# An antibody Fv against the transcriptional regulator SarZ

Target, the HTH-type transcriptional regulator SarZ from Bacilli: MPNFKDNQPIPLDDHLCFSLYATSRAIQKLYHGGLSECKLTYPQYLVLVALYEHQELTVKKLGALLSLDSGTLTPLLKRLENEGLLTRNRSKSDERVVNVHLTDAGVAKREEANNLPEILVEKSGLSEAEWNQLENLSNKLYENISK

Starting Fv: VH: DVQLQESGPSLVKPSQTLSLTCSVTGDSGGIGKLSWIRKFPGNRLEYMGYVLYGVMTYYNPSLKSRISITRDTSKNQYYLDLNSVTTEDTATYYCANKRLKYWGQGTLVTVSA VL: DIVLTQSPATLSVTPGNSVSLSCRASQSISTDVHWYQQKSHESPRLLIKYTENLVSGIPSRFRGRGRGTRFRLSINSVETEDFGMYFCQQSLELPLTFGGGTKLEIK

A model of the two together, with the target as the first chain:
Amino acid sequence: MPNFKDNQPIPLDDHLCFSLYATSRAIQKLYHGGLSECKLTYPQYLVLVALYEHQELTVKKLGALLSLDSGTLTPLLKRLENEGLLTRNRSKSDERVVNVHLTDAGVAKREEANNLPEILVEKSGLSEAEWNQLENLSNKLYENISK
Amino acid sequence: DVQLQESGPSLVKPSQTLSLTCSVTGDSGGIGKLSWIRKFPGNRLEYMGYVLYGVMTYYNPSLKSRISITRDTSKNQYYLDLNSVTTEDTATYYCANKRLKYWGQGTLVTVSA
Amino acid sequence: DIVLTQSPATLSVTPGNSVSLSCRASQSISTDVHWYQQKSHESPRLLIKYTENLVSGIPSRFRGRGRGTRFRLSINSVETEDFGMYFCQQSLELPLTFGGGTKLEIK
């Protein structure tokens, strides 16, 4: 373990965690720009991606997949429903369960939207070797600290 | 979960091109990195290469002049082409996802006159 | 390329006993080794990531350890479904490379 007993704070530029945080924010900003022409926010895009893949999900399961609580997810779904991109239906067997699925317009919207990961590959400036190193190190760090 | 399935001919003549398809279904898988791996008689595994989103490729240097890995942008399908095959290319061919967690069933390709 | 050498080539064991399989790398690969099981006519099954991280759904009798150039996969109290081939794989550098395998068979 490094010894930090010099009574000196570690400068922000030396924080790996801040570098990762700043990079994540830069990626999200890049993605927002890529979504502006199709008039989606990033969370709305993710909802479309998930429902396109799974056809129908409960609100609870969709929230778990996207790591969003109901307070964030419900207004998001209402807006997408008002735009005609999805519908929400209560389950006949348990009215606390709400099912969500894409309309035909929602399906078309997902198919027109950019694949955000491709934008990152194109803009990253990383070689194939560098991309693989970053991917491997990121996954390794995640697997080790998430135990 | 991701489901992967290889398809293509089981017999190829020497000097021809071996062409295989990997079809990807299920979860959100199949978008992103798709790898090809082959297993020779005698259980030696060889990583052949990958395609990432159809825009970035890696090919094992041992195969670089003969291999092409591509994606059909209109389908969730990926292709392996291996040119100028010899009997030494006889193997079971697998496609697999980016971290090699999900593998196809494998398809045996025999190269024989 | 990084060469992975597995030993022994074949390991015979009576169910209920414990075994340990070795994987040696030609150069340091830190902890970047992964372990697979492959039974006859099946695709490889990922067991362990980054030396010791057990994949969800894999029994806890499987355990990995090691660092640098020497790695081991242990199976405590081998069960009949554990017989088959075992491969190590490194992810430090491209091309990804695999060991030659260890066949675990009934004694």

## The site

Numbering is sequential along each chain and follows no antibody scheme. Binder residues are marked VH or VL, and unmarked residues belong to the target.

The site was largely helical. CDR-H2 covered a nonpolar patch formed by Pro117, Val121 and Trp131, while CDR-H1 reached Glu53. VL lay along a polar stretch running from Asn132 to Lys147.

All structures and binding outcomes here were computed, and none was measured. A script chose the substitutions, and each mutant was built on and compared with the incumbent, the best design up to that point.

## The polar stretch around Asn136 and Lys140

The first mutant combined VH Arg99Lys, VL Asp32Glu and VL Lys49Arg. VH Arg99 had rested against Asn139, VL Asp32 had bonded to Asn136 and Lys140, and VL Lys49 had formed a salt bridge with Glu143. The variant was predicted to lose much of its affinity, and no reliable binding mode emerged. Every charge was conserved, so side-chain length and shape probably mattered somewhere among these positions.

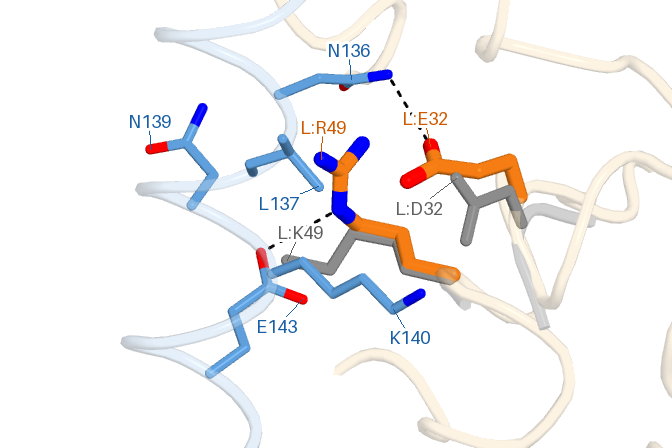
VL Asp32Glu and VL Lys49Arg near Asn136, Asn139, Lys140 and Glu143, with old side chains gray, new ones orange and target residues blue. Only one of the repeated predictions is pictured each time, with dashes for its possible hydrogen bonds; the description keeps to bonds found in a majority of the models.

VH Ser28Tyr came with VL Asp32Lys. The serine had made a backbone hydrogen bond with Glu53, and the aspartate had paired with Lys140. With these substitutions, the modelled binder held the target far less firmly. Its placement was uncertain. A lysine facing Lys140 would turn attraction into repulsion, although the bulky tyrosine may also have contributed.

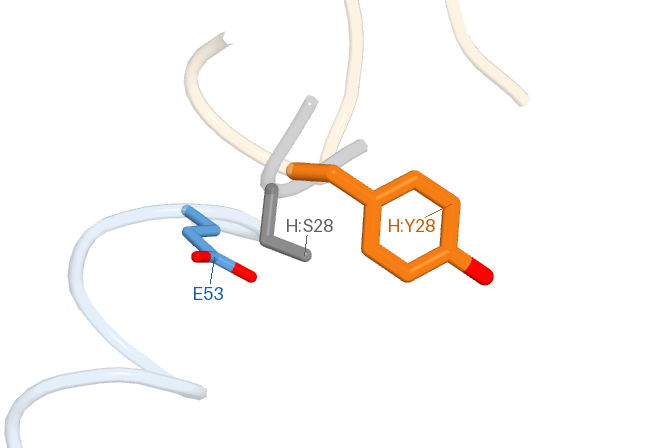
VH Ser28Tyr beside Glu53, with the mutant laid onto the earlier design's pose.

Next came VH Tyr50Lys, VH Lys98Thr and VL Tyr50Phe. VH Tyr50 had grazed Glu128, and VH Lys98 had no lasting contact. VL Tyr50 had hydrogen-bonded to Asn136 and Asn139 while lying against both, as well as Lys140 and Glu143. Predicted binding essentially did not move, and the incumbent stayed. VL Phe50 kept the packing without the hydrogen bonds, VH Lys50 bonded to Asn132, and VH Met56 reached Ser127. The VL ring seemed to matter more than its hydroxyl, unless the new contacts masked a loss.

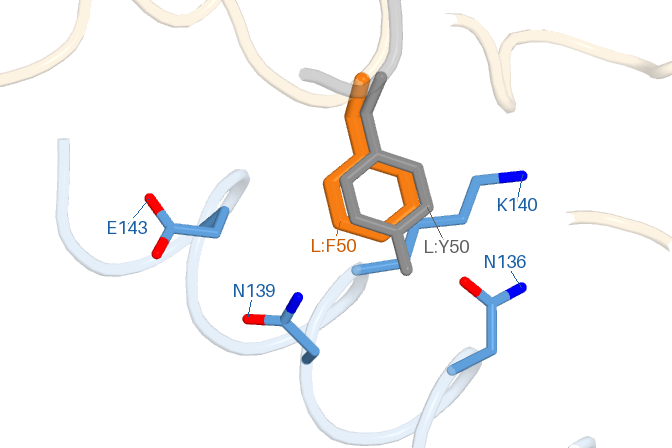
VL Tyr50Phe among Asn136, Asn139, Lys140 and Glu143.

Another mutant joined VH Tyr53Phe, VL Lys49Arg and VL Tyr50Val. VH Tyr53 had covered Pro117, Glu118 and Val121, while the VL pair had engaged the stretch from Asn136 to Glu143. The combination strongly disfavored computed binding and left no dependable pose. Valine probably could not span the surface that the VL ring had covered, but VL Lys49Arg, shared with the first mutant, was also a suspect.

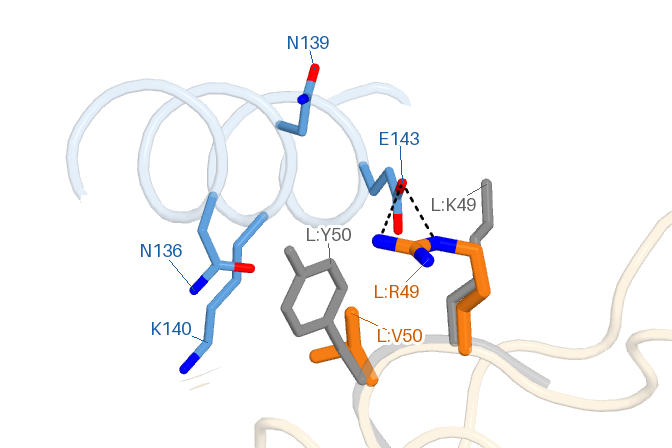
VL Tyr50Val and VL Lys49Arg near Asn136, Asn139, Lys140 and Glu143.

VH Tyr58Arg, VL Tyr50Met and VL Glu52Gln altered, respectively, a contact with Glu128, the ring beside Asn139 and a salt bridge to Lys147. This variant was expected to lose a great deal of affinity. Its contacts could not be assigned with confidence. Flexible methionine may have been a poor replacement for a flat ring, and glutamine lacked the charge to complement Lys147.

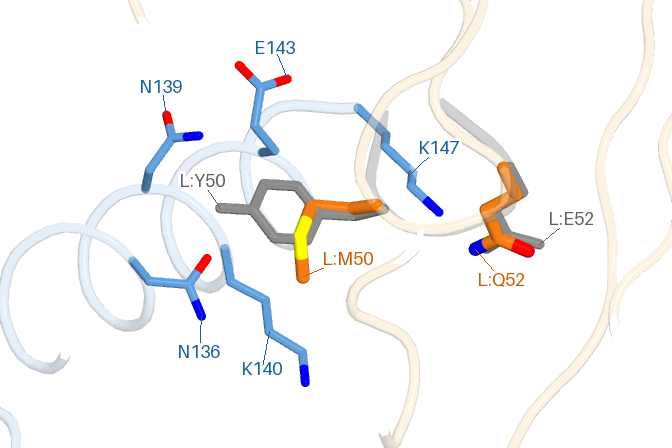
VL Tyr50Met and VL Glu52Gln near Asn136, Lys140, Glu143 and Lys147, with the mutant laid onto the earlier design's pose.

VH Val55Thr was tried with VL Tyr50His and VL Leu92Phe. The valine had touched Val121, the tyrosine had lain across the polar stretch, and the leucine had brushed Asn136. In the prediction, this binder held the target much less firmly and found no well-defined position. Histidine may have been too small or polar for VL position 50, and threonine put a hydroxyl where a nonpolar contact had been. The effects could not be separated.

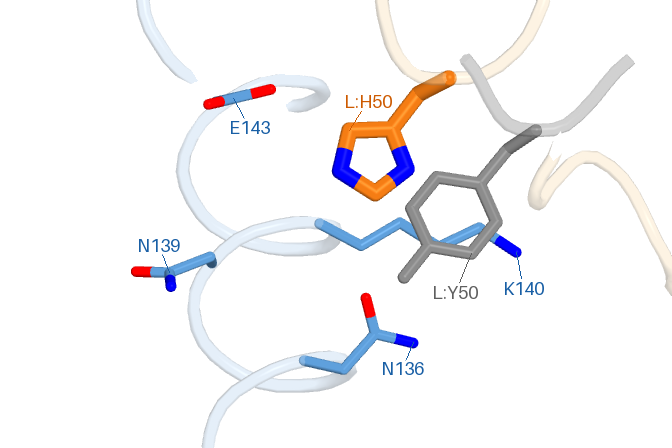
VL Tyr50His among Asn136, Asn139, Lys140 and Glu143.

## CDR-H1 and the edge at Tyr52 and Glu53

VH Asp27Tyr, VH Ser28Met and VH Lys33His came together. The aspartate had skimmed Glu53 and His54, the serine had bonded to Glu53, and the lysine had paired with Glu135. The set pushed predicted binding neither up nor down, so the incumbent remained. VH Tyr27 settled against Glu53, VH Met28 only grazed it, and VH His33 made no lasting contact. VH Lys98 now met Glu135, while VH Met56 left Val121. Either the lost salt bridge was dispensable or the new contacts offset it.

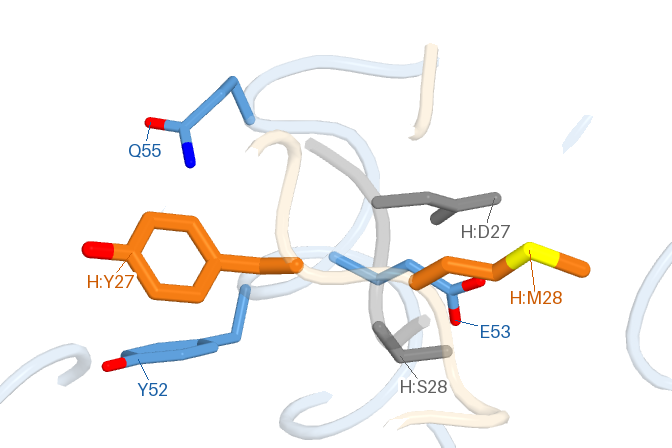
VH Asp27Tyr and VH Ser28Met near Tyr52, Glu53 and Gln55, with the old binder laid onto the new pose.

The following mutant carried VH Asp27Gln, VH Gly29Val and VH Tyr53Phe. The aspartate had lain loosely by Glu53, the glycine had no steady partner, and the tyrosine had covered Pro117, Glu118 and Val121. These substitutions favored modelled binding, and the mutant became the incumbent. VH Val29 gained a contact with Tyr52, VH Phe53 kept the old ring's partners, and VH Gln27 stayed lightly against Glu53. Added nonpolar contact and the removal of a negative charge near Glu53 were both plausible causes.

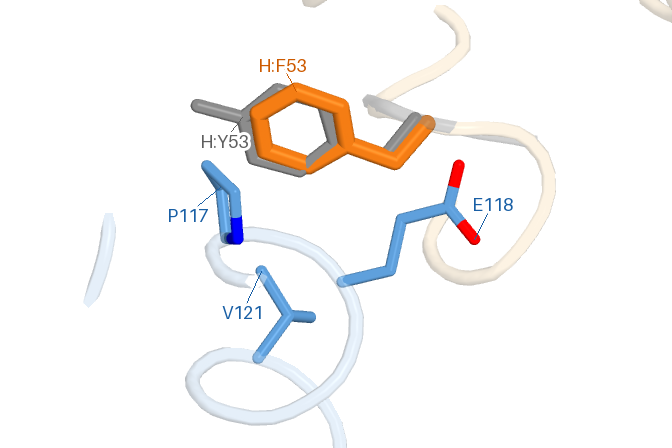
VH Tyr53Phe against Pro117, Glu118 and Val121.

## The Val121 patch and the helix end at Lys147

VH Met56Asn, VH Arg99Ser and VL Ser91Gly were then combined. The methionine had lain against Val121, Glu128 and Trp131, the arginine had bonded to Asn139, and the serine to Asn136. The variant was predicted to suffer a large loss of affinity, with no trustworthy pose. A short polar amide probably suited the nonpolar patch poorly, and the other substitutions removed side chains that had made hydrogen bonds.

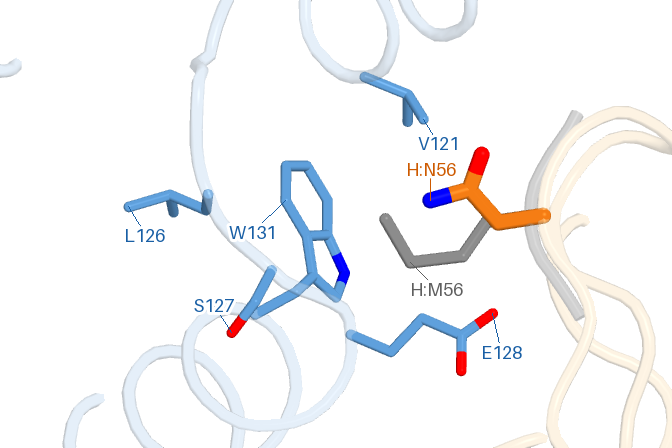
VH Met56Asn near Val121, Ser127, Glu128 and Trp131.

VH Val55Ile came with VL Asn53Tyr and VL Ser91Asn. The valine had touched Val121, the asparagine had bonded to Asn144 and Lys147, and the serine to Asn136. With this set, the computed binder held the target more firmly, and it replaced the incumbent. VH Ile55 extended to Glu118 and Glu122. VL Tyr53 kept the hydrogen bonds while adding packing against Glu143 and Lys147, and VL Asn91 added a backbone hydrogen bond with Asn136. Elsewhere, VH Tyr50 bonded to the Glu128 backbone, while some contacts with Asn139 and Glu143 lapsed. The larger side chains probably filled the interface better without giving up their original roles.

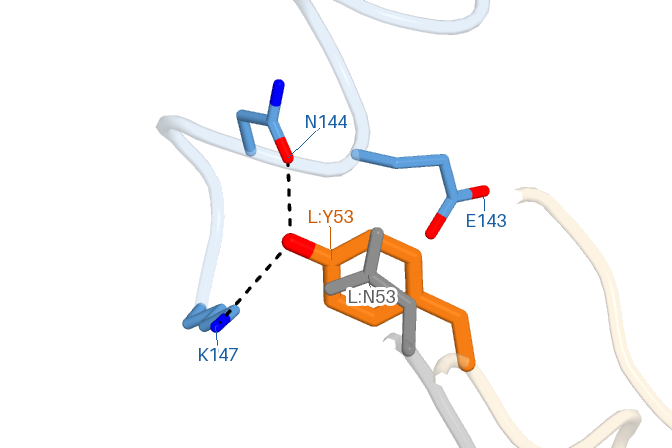
VL Asn53Tyr beside Glu143, Asn144 and Lys147.

VH Met56Leu was paired with VL Leu96Phe. The methionine had contacted Val121, Ser127, Glu128 and Trp131, whereas the VL leucine had no steady partner. The pair pushed predicted binding downward and was dropped. VH Leu56 kept those contacts except Ser127, and VL Phe96 reached Asn132. Either the lost contact or crowding by the new ring could have been responsible.

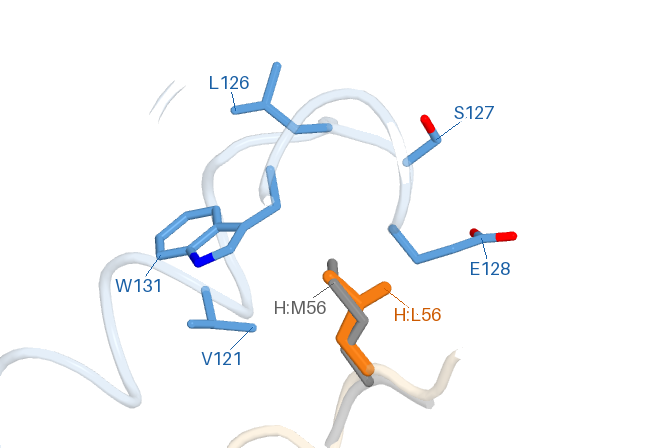
VH Met56Leu near Val121, Ser127, Glu128 and Trp131.

VH Ile55Pro and VL Tyr53Lys replaced the isoleucine lying over Glu118, Val121 and Glu122 and the tyrosine engaging Glu143, Asn144 and Lys147. The pair disfavored modelled binding and was not kept. VH Pro55 lost steady contact, VH Leu52 left Val121 and Trp131, and VL Lys53 only brushed Glu143 and Asn144. New salt bridges from VH Lys98 to Glu53 and VH Arg99 to Glu135 evidently did not compensate. Proline may have distorted CDR-H2, and lysine brought a like charge near Lys147.

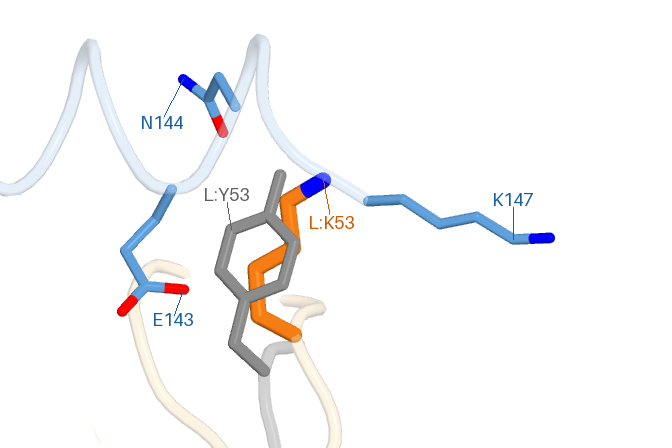
VL Tyr53Lys beside Glu143, Asn144 and Lys147.

VH Met56Leu and VL Leu96Phe returned with VL Leu92Met. As before, VH Met56 had covered the Val121 patch and VL Leu96 had no steady contact, while VL Leu92 had grazed Asn136. This variant was expected to lose affinity, and the incumbent stood. VH Leu56 retained only Glu128 and Trp131, VL Phe96 again met Asn132, and VL Met92 remained peripheral. The methionine apparently did nothing to rescue the earlier pair.

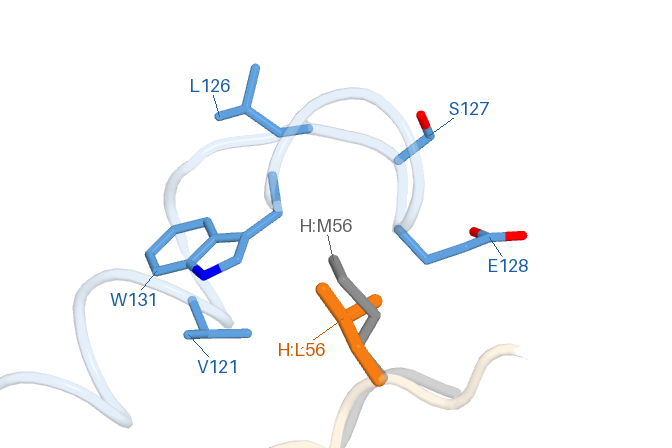
VH Met56Leu near Val121, Ser127, Glu128 and Trp131.

VH Met56Leu was also tried with VH Lys98Ser, which replaced a lysine in slight contact with Glu135. Here the modelled binder held the target more firmly and became the incumbent. VH Leu56 kept all the methionine's partners, including Val121 and Ser127, and VH Ser98 remained marginal. VH Tyr50 added packing against Glu128, while VH Ile55 left Glu118. These small shifts did not clearly explain the gain. They did show that leucine could fit, which cast suspicion on VL Leu96Phe in the earlier mutants.

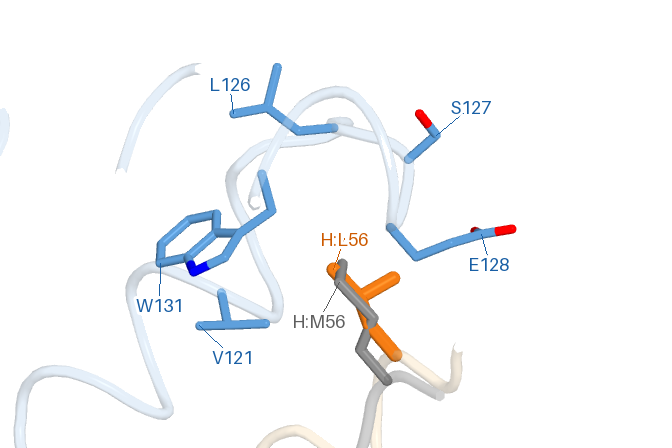
VH Met56Leu near Val121, Ser127, Glu128 and Trp131.

VL Tyr53Lys was combined with VL Leu94Gly. The tyrosine had engaged Glu143, Asn144 and Lys147, and the leucine had rested on Asn132. Together they pushed computed binding downward, leaving the incumbent in place. VL Lys53 again made only glancing contacts, and VL Gly94 made no steady ones. VH Tyr50 and VH Leu56 also lost contacts around Glu128, suggesting that weaker VL packing loosened the wider interface.

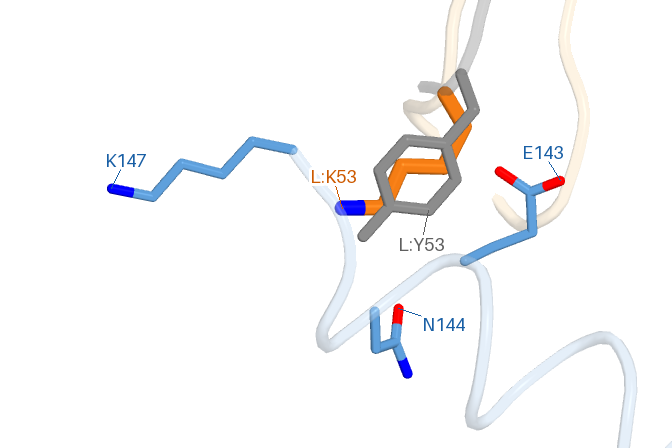
VL Tyr53Lys beside Glu143, Asn144 and Lys147.

## The resulting interface

The best design carried VH Asp27Gln, Gly29Val, Tyr53Phe, Val55Ile, Met56Leu and Lys98Ser, with VL Asn53Tyr and Ser91Asn. It was predicted to bind far better than the start, with a confidently modelled interface.

Final Fv: VH: DVQLQESGPSLVKPSQTLSLTCSVTGQSVGIGKLSWIRKFPGNRLEYMGYVLFGILTYYNPSLKSRISITRDTSKNQYYLDLNSVTTEDTATYYCANSRLKYWGQGTLVTVSA VL: DIVLTQSPATLSVTPGNSVSLSCRASQSISTDVHWYQQKSHESPRLLIKYTEYLVSGIPSRFRGRGRGTRFRLSINSVETEDFGMYFCQQNLELPLTFGGGTKLEIK

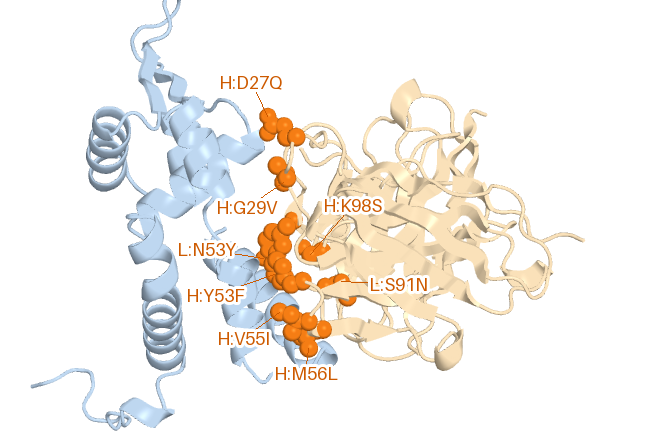
The whole final complex, with the target pale blue, the binder pale orange and side chains that differ from the start as orange spheres.

## What SarZ wants from a binder

Every mutant carried several substitutions, so preferences at single positions remained inferences. On the VH side, the predictions favored nonpolar side chains over Pro117, Val121 and Trp131: leucine at 52 and 56, phenylalanine at 53 and isoleucine at 55. They also favored a valine at VH 29 against Tyr52.

On the VL side, they favored tyrosine or phenylalanine at 50 across Asn136 to Glu143, tyrosine at 53 beside Asn144 and Lys147, asparagine at 91 for Asn136, and leucine at 94 against Asn132. The best design also kept complementary charges, with VL Asp32 facing Lys140, VL Lys49 facing Glu143 and VL Glu52 facing Lys147.

The predictions argued against smaller or nonaromatic residues at VL 50, lysine at VL 32 or 53, phenylalanine at VL 96, and proline or short polar side chains at VH 55 and 56. Even charge-conserving swaps among the salt-bridging VL residues appeared only in mutants with much weaker predicted binding.